A tryptophan on a helix of the target, an acylphosphatase from a Planctomycetaceae bacterium, sits at the heart of the site facing this nanobody. Every structure and binding change here is a computational prediction, not an observation.

Target sequence: MTNSKKAMNVIRNRVIFTGRVQGVGFRYATNMQARSYRVGGYVRNLQDGTVELVIEGEREEVAWFIASVQERMTGVIKETNKTIEVASGEFAEFSVLY

Starting nanobody: DVQLVESGGGLVQPGGSLRLSCAASGDISSLEGVGWYRQAPGKQRELVATIFSSGITTYADSVKGRFTISRDNAKNTVYLQMNSLRPEDTAVYYCNARSSGSAPDRASYWGQGTLVTVSS

This is the structural model for those sequences.
């Protein structure tokens, strides 16, 4: 295994999407987008009707990934709320959580 | 292979407007997208607006409703119209372009930045 397990500039963002975001293929679309980015994390529905995305990766990769999700899901997202967290390096891949 | 040059920065009073330009040396319509970042002293870079090859735009919450990103393909230039400027918008603004494709082979291009100062 390489020595890049925890690269410099790896960040974690927790993102809450509000709007008509559940029941519209959001998690599937997000998971498909993740395949084109060097990111790890997960996406899941929350009981309050929002979608939670937790994403780790290089700062610019994470920023563009989130923007690409907003592009793909244009028209259903009302607000996007980001919180910066300390990256743990725990995510080897990106997945959908239930 | 893409060179980006920002211009249009300057000193402006709160409530004022500025238009930033990002002129490219290559065809920007073939890129995944073009974004504007800003970096204030002592802070990390923040992506504030993007325009994708699709024409769809995204904005950070802090600038939504005040900033507009646009593209003129004939001039190979991306613009950031900044209205209702506030002191917290003071930063060096950088144009950033990304090639299309998957992450391992994706290229990223940066300009040198243009300074925006919002102060009375």
């Amino acid at each position: 295994m390489t020595n890049s397990k925890k690269a410099m500039n790896v960040i974690r963002n927790r993102v809450i999407f509000t709007g008509r975001v559940q029941g519209v293929g959001f998690r599937y679309a997000t998971n498909m987008q993740a395949r084109s980015y060097r990111v790890g994390g997960y996406v899941r529905n929350l009981q309050d009707g929002t979608v939670e995305l937790v994403i780790e990766g290089e700062r610019e990769e994470v920023a563009w990934f989130i923007a690409s999700v907003q592009e793909r899901m244009t028209g259903v997202i009302k607000e996007t709320n980001k919180t910066i967290e300390v990256a743990s390096g725990e995510f080897a891949e990106f997945s959908v959580l239930y | 292979d893409v060179q980006l040059v920002e211009s249009g920065g300057g000193l402006v009073q709160p409530g004022g407007s500025l238009r930033l330009s990002c002129a490219a040396s290559g065809d920007i319509s073939s890129l995944e997208g073009v974004g504007w970042y800003r970096q204030a002293p002592g802070k990390q870079r923040e992506l504030v607006a993007t325009i994708f090859s699709s024409g769809i735009t995204t904005y950070a919450d802090s600038v939504k409703g005040r900033f507009t990103i646009s593209r003129d393909n004939a001039k190979n230039t991306v613009y950031l119209q900044m209205n209702s400027l506030r002191p917290e918008d003071t930063a060096v603004y950088y144009c950033n372009a990304r090639s299309s494709g998957s992450a391992p082979d994706r290229a990223s291009y940066w300009g040198q930045g243009t300074l925006v100062t919002v102060s009375s």

Numbering runs sequentially along each chain, without an antibody scheme. The tryptophan is target Trp64, flanked by Glu60, Glu61 and Glu71, with Ser36, Tyr37 and Arg38 nearby. Each candidate makes substitutions in the baseline, the best binder so far.

## Candidate 1

Suppose Gly33Phe, Asn96Pro, Ser102Lys and Ala103Pro are introduced. What happens to binding?

Result: It likely weakens greatly. Phe33 packs against target Tyr37 and Trp64, but Pro96 loses asparagine's hydrogen bond to Trp64, and positions 102 and 103 disengage. Proline has no backbone NH, which may explain the lost bond from 103 to target Ser36.

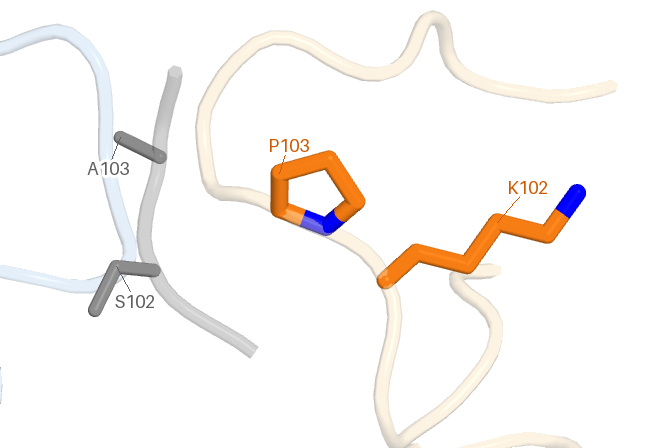
Ala103Pro and Ser102Lys, with old side chains gray and new ones orange; target residues, blue elsewhere, are too distant to draw. The close-ups each come from a single predicted structure, whose polar contacts are dashed; the discussion ignores those that don't recur across predictions.

## Candidate 2

If we make Thr58His, do we lose affinity?

Result: Yes, predicted affinity falls sharply. Thr58, in CDR2, rests against target Gln70, whereas the histidine variant has no reliable modelled placement. The ring may be too bulky here.

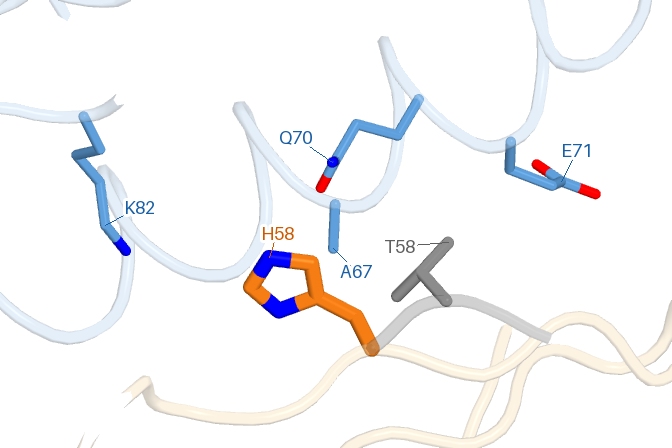
Thr58His with target Ala67, Gln70, Glu71 and Lys82.

## Candidate 3

Does binding get worse or better with Gly33Pro, Val34Met and Thr58Phe?

Result: Much worse, most likely, and the complex becomes uncertain. Another ring at 58 fits the crowding idea, but the two CDR1 substitutions, at residues grazing target Trp64, could also be responsible.

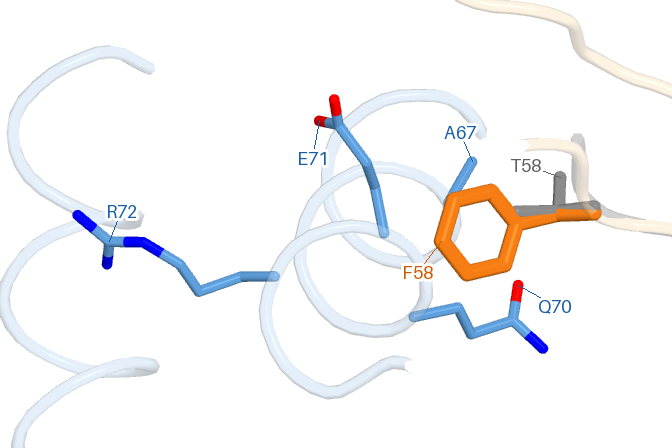
Thr58Phe overlaid on the baseline complex, with target Ala67, Gln70 and Glu71.

## Candidate 4

What would Gly33Glu, Ile56Thr and Ser102Asn do to binding?

Result: It would probably weaken severely. No dependable arrangement emerges. Threonine offers less nonpolar surface where Ile56 meets target Glu71 and Thr74, and Glu33 brings charge near Trp64; either might hurt.

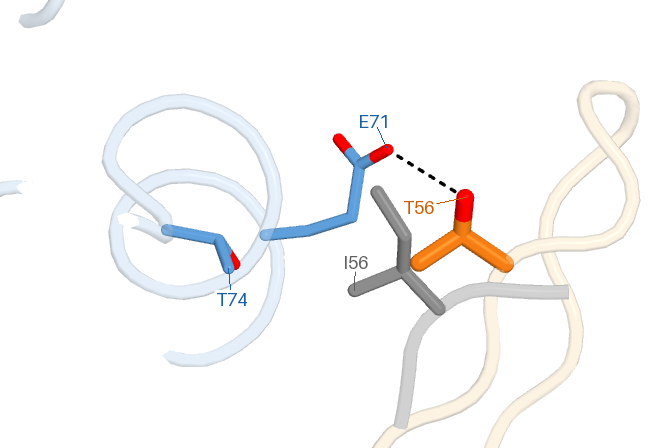
Ile56Thr with target Glu71 and Thr74.

## Candidate 5

Do Glu32Val, Thr58Asn, Arg98Gly and Gly101Tyr cost affinity?

Result: Yes, a great deal in the prediction, which cannot place the binder with confidence. Valine cannot keep Glu32's hydrogen bond to target Tyr37, and glycine offers neither Arg98's salt bridge to target Glu61 nor its packing on Trp64.

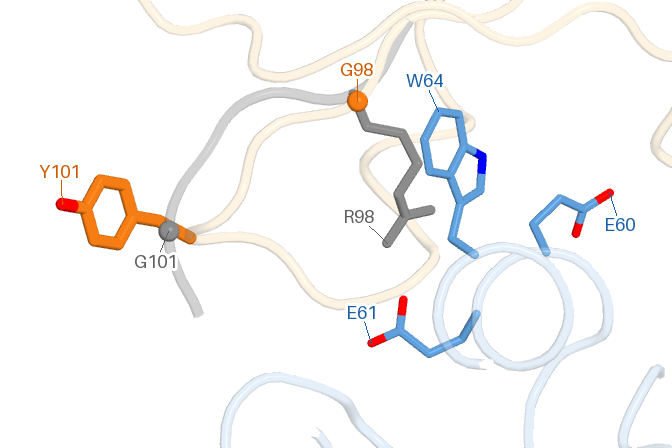
Gly101Tyr and Arg98Gly overlaid on the baseline complex, with target Glu60, Glu61 and Trp64.

## Candidate 6

Is binding worse or better with Gly33Ala, Gly35Leu, Ser54His and Pro104Ala?

Result: Probably far worse, with no clear docking position. Both glycines skim target Trp64 and may leave little room for side chains, while histidine may disrupt Ser54's hydrogen bond to target Glu71.

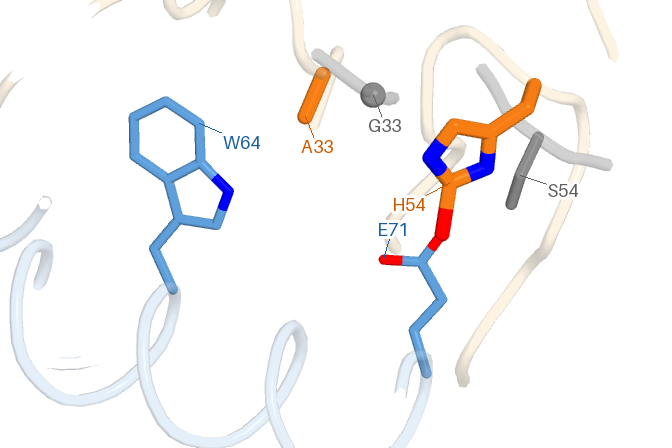
Ser54His and Gly33Ala with target Trp64 and Glu71.

## Candidate 7

Suppose we introduce Gly35Tyr, Phe52Gly and Ser102Asn. How does binding respond?

Result: It likely drops steeply, and the binder's position is unresolved. Phe52 lies across target Trp64, Ala67, Ser68 and Glu71, so removing its ring is a plausible cause, though not isolated.

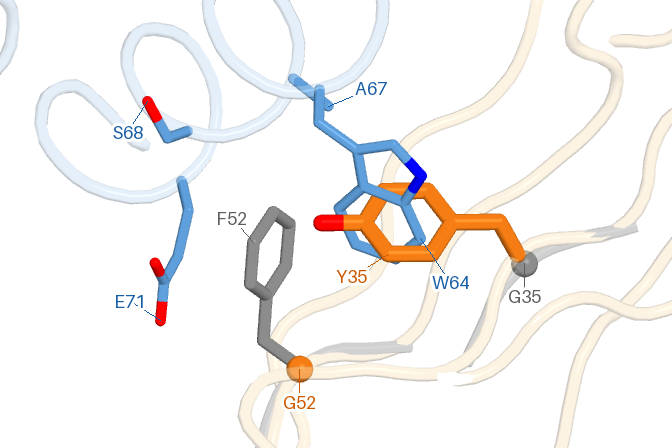
Phe52Gly and Gly35Tyr overlaid on the baseline complex, with target Trp64, Ala67, Ser68 and Glu71.

## Candidate 8

If we make Arg98Leu, Ser102Arg and Arg106Lys in CDR3, do we lose affinity?

Result: No, we gain predicted affinity, and this becomes the baseline. Leu98 keeps the packing on target Trp64, a natural partner for a nonpolar side chain. Arg102 lies against target Arg35 and Ser36 despite the like charge, and Lys106 against Ser36 and Tyr37. Both salt bridges to target Glu61 disappear, suggesting that packing can compensate for them. No single substitution can be credited.

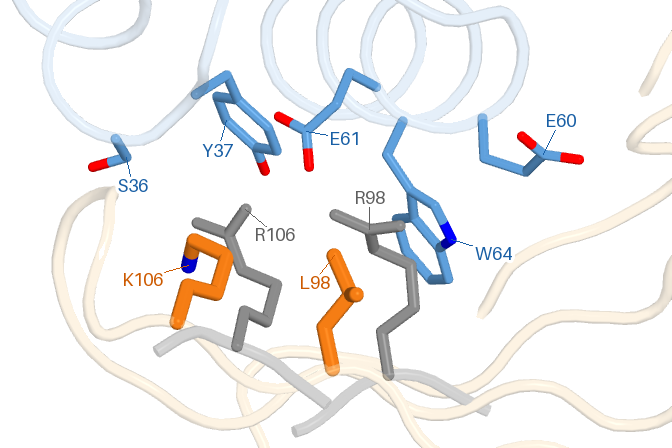
Arg106Lys and Arg98Leu with target Ser36, Tyr37, Glu61 and Trp64.

## Candidate 9

Does Pro104Ala alone make binding worse or better?

Result: Better, most likely, so it joins the baseline. Alanine, like proline, only brushes target Arg38, but its neighbors gain backbone hydrogen bonds: binder Gly101 to target Ser36, and binder Ala103 to target Arg35. Removing proline's constraint may let the loop settle. Candidate 6's loss therefore probably comes from its other substitutions.

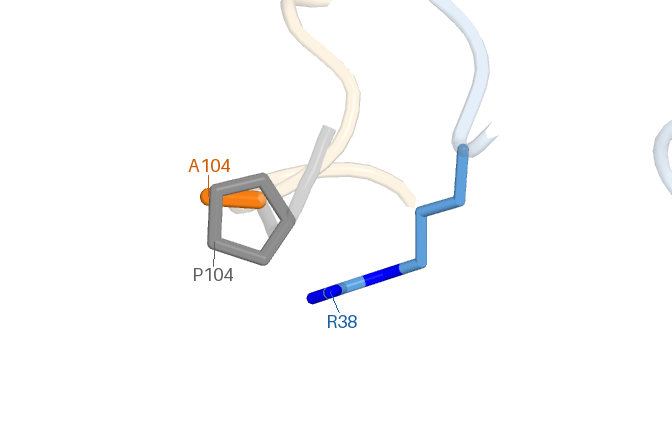
Pro104Ala with target Arg38.

## Candidate 10

What happens to binding with Phe52Tyr, Ser54Tyr, Thr58Val and Leu98Asp?

Result: It probably weakens drastically, leaving no trustworthy complex. Aspartate puts a negative charge against target Trp64 and near Glu61. The other three alter CDR2's fit along the helix, where Thr58 now meets target Ala67.

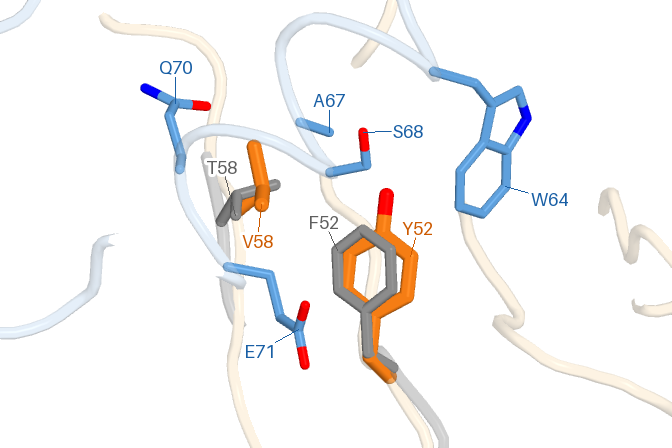
Phe52Tyr and Thr58Val overlaid on the baseline complex, with target Trp64, Ala67, Gln70 and Glu71.

## Candidate 11

Do we give up affinity with Glu32Trp, Ile56Thr and Gly101Lys?

Result: Yes, the predicted loss is large. Trp32 trades the hydrogen bond to target Tyr37 for packing on Ser68, and Thr56 no longer reaches target Thr74. Lys101 keeps its backbone bond, but binder Ala103 loses its own to target Arg35. A restored salt bridge from binder Lys106 to target Glu61 apparently cannot compensate.

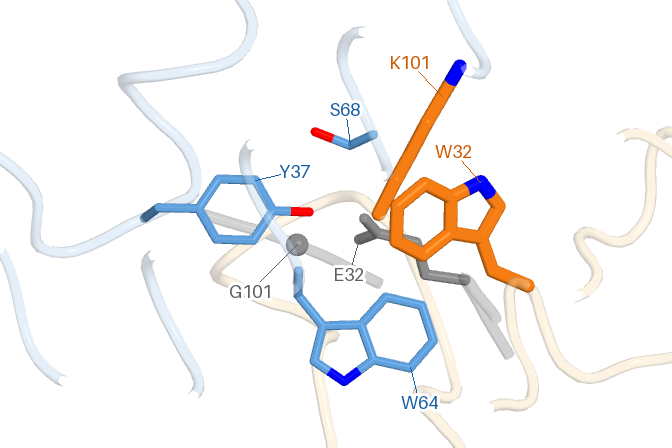
Glu32Trp and Gly101Lys with target Tyr37, Trp64 and Ser68.

## Candidate 12

Which way does binding move with Lys106Leu?

Result: Far downward, most likely, and no convincing placement remains. Baseline Lys106 packs on target Ser36 and hydrogen-bonds to its backbone, as the original arginine also did. Leucine cannot donate that bond and removes a positive charge near target Glu61, either of which may matter.

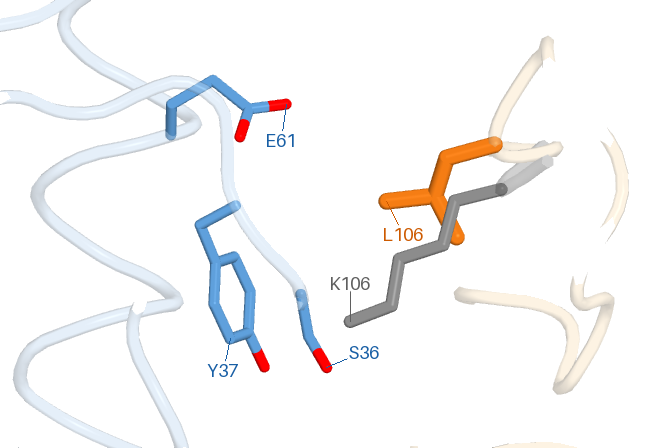
Lys106Leu overlaid on the baseline complex, with target Ser36, Tyr37 and Glu61.

## Candidate 13

Suppose Ala107Lys is introduced. What becomes of binding?

Result: Probably little change at all, and the baseline stands. Neither residue makes a lasting target contact, so the added charge seems to have no partner.

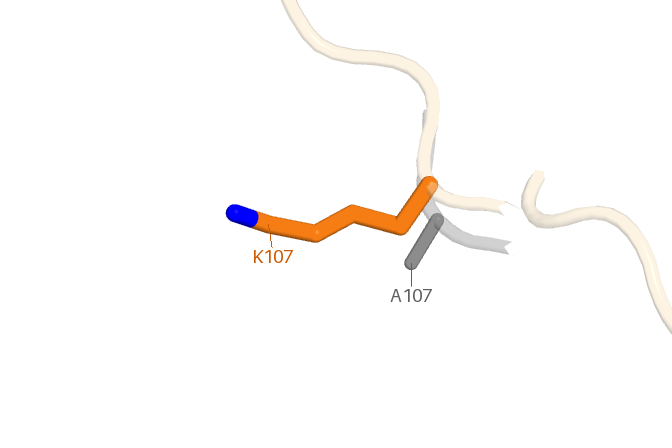
Ala107Lys, with no target residue close enough to draw.

## Candidate 14

If we make Glu32Met, Val34Ala, Asn96Thr and Lys106Ala, does affinity suffer?

Result: Yes, heavily, according to the prediction, and the binding geometry is doubtful. The side chains that hydrogen-bond to target Tyr37, Trp64 and Ser36 are all replaced. Given candidate 12, losing Lys106 might suffice.

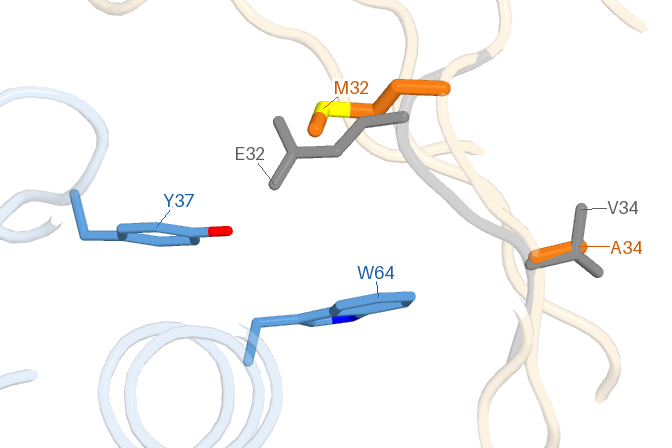
Glu32Met and Val34Ala overlaid on the baseline complex, with target Tyr37 and Trp64.

## Candidate 15

Is binding worse or better with Gly33Leu, Val34Trp and Gly35Tyr?

Result: Much worse, in all likelihood, with no settled complex. Three small residues at the edge of target Trp64 become bulky, possibly crowding it or distorting the nanobody.

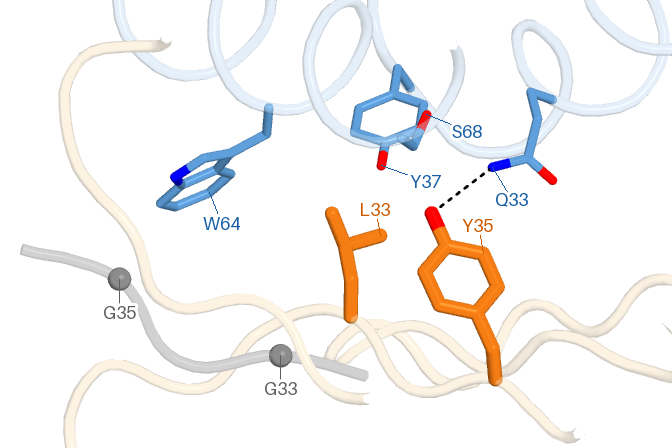
Gly33Leu and Gly35Tyr with target Gln33, Tyr37, Trp64 and Ser68.

## Candidate 16

What would Leu98Met do to binding?

Result: It would probably weaken, so leucine stays. Both side chains pack on target Trp64, and the contacts do not explain the difference. Branched leucine may simply fit better than flexible methionine.

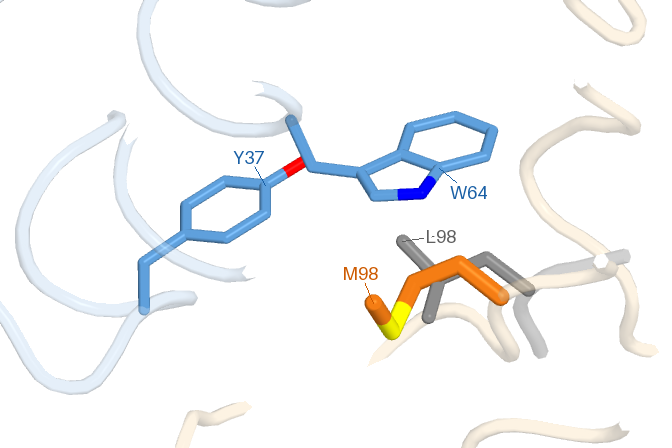
Leu98Met with target Tyr37 and Trp64.

## Candidate 17

Do we lose affinity with Leu31Phe?

Result: No, predicted affinity is about the same, and the baseline is unchanged. This CDR1 position has no persistent target contact with either side chain.

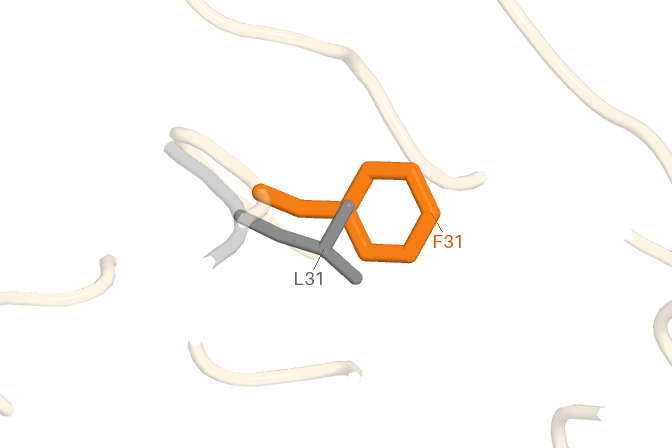
Leu31Phe, with no target residue close enough to draw.

## Candidate 18

Does binding get worse or better with Phe52Ile, Ser54Thr and Lys106Tyr?

Result: Far worse, most likely, and the docking is uncertain. Isoleucine lacks Phe52's flat face for the target helix, threonine adds bulk beside target Glu71, and tyrosine removes Lys106's charge. Their effects cannot be separated.

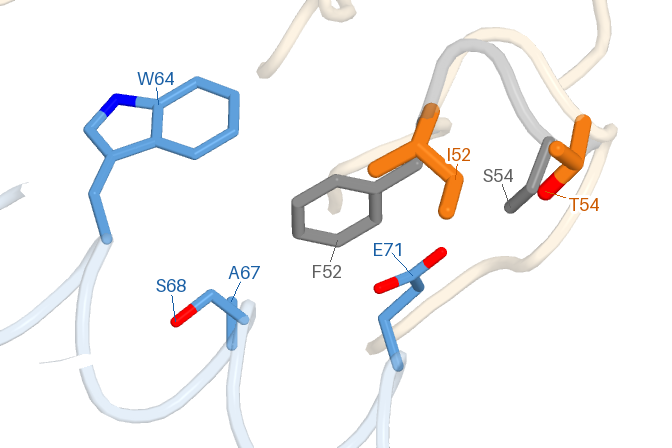
Phe52Ile and Ser54Thr overlaid on the baseline complex, with target Trp64, Ala67, Ser68 and Glu71.

## Candidate 19

Suppose we introduce Ile56Val, Ser99Thr, Ala107Lys and Ser108Phe. What happens to binding?

Result: It likely improves, and all four are kept. Val56 preserves the packing on target Glu71 and Thr74, while Thr99 and Lys107 make no stable contact. Phe108 lies against target Glu61 and Trp64, which serine does not reach. Binder Leu47 also gains contact with Trp64, although binder Glu32 loses its bond to target Tyr37. The new ring is a plausible contributor but is never tested alone.

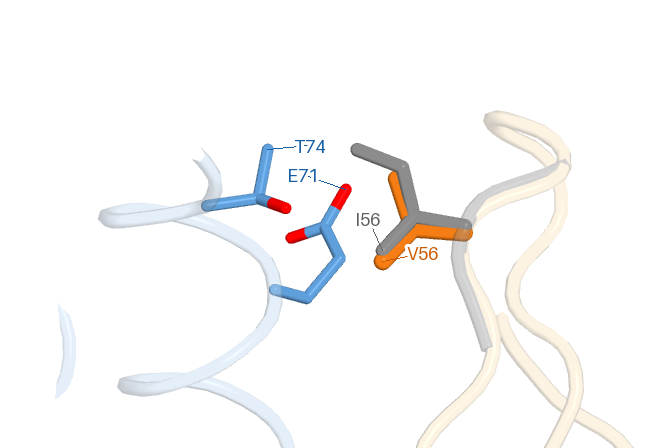
Ile56Val with target Glu71 and Thr74.

## What this target wants

Candidate 19 is the best design overall, with a confidently modelled interface and far better predicted binding than the start. It combines the substitutions of candidates 8, 9 and 19.

Final nanobody: DVQLVESGGGLVQPGGSLRLSCAASGDISSLEGVGWYRQAPGKQRELVATIFSSGVTTYADSVKGRFTISRDNAKNTVYLQMNSLRPEDTAVYYCNALTSGRAADKKFYWGQGTLVTVSS

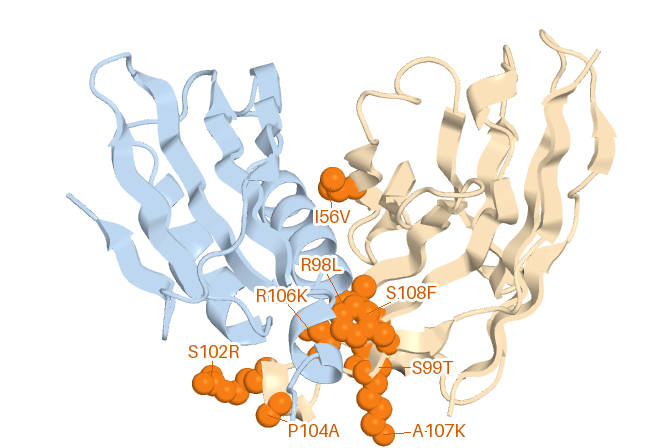
The final complex, with the target pale blue, the binder pale orange and substituted side chains as orange spheres.

The predictions favor surrounding target Trp64 with mostly nonpolar binder side chains: Phe52, Leu98 and Phe108, supported by framework Tyr37 and Leu47, with Asn96 supplying a hydrogen bond. Further along the helix, they favor Ser54 bonding to target Glu71, isoleucine or valine at 56, and a compact threonine at 58.

Against target residues 35 to 38, they favor backbone hydrogen bonds from binder Gly101 and Ala103, alanine over proline at 104, and a long, positive side chain at 106. Salt bridges to target Glu61 appear dispensable, and binder positions 31 and 107 tolerate the substitutions tried.

The clearest things to avoid in the binder are histidine at 58, leucine at 106 and, less severely, methionine at 98. Enlarging positions 33 to 35 or replacing Phe52 also accompanies large predicted losses, though only alongside other substitutions.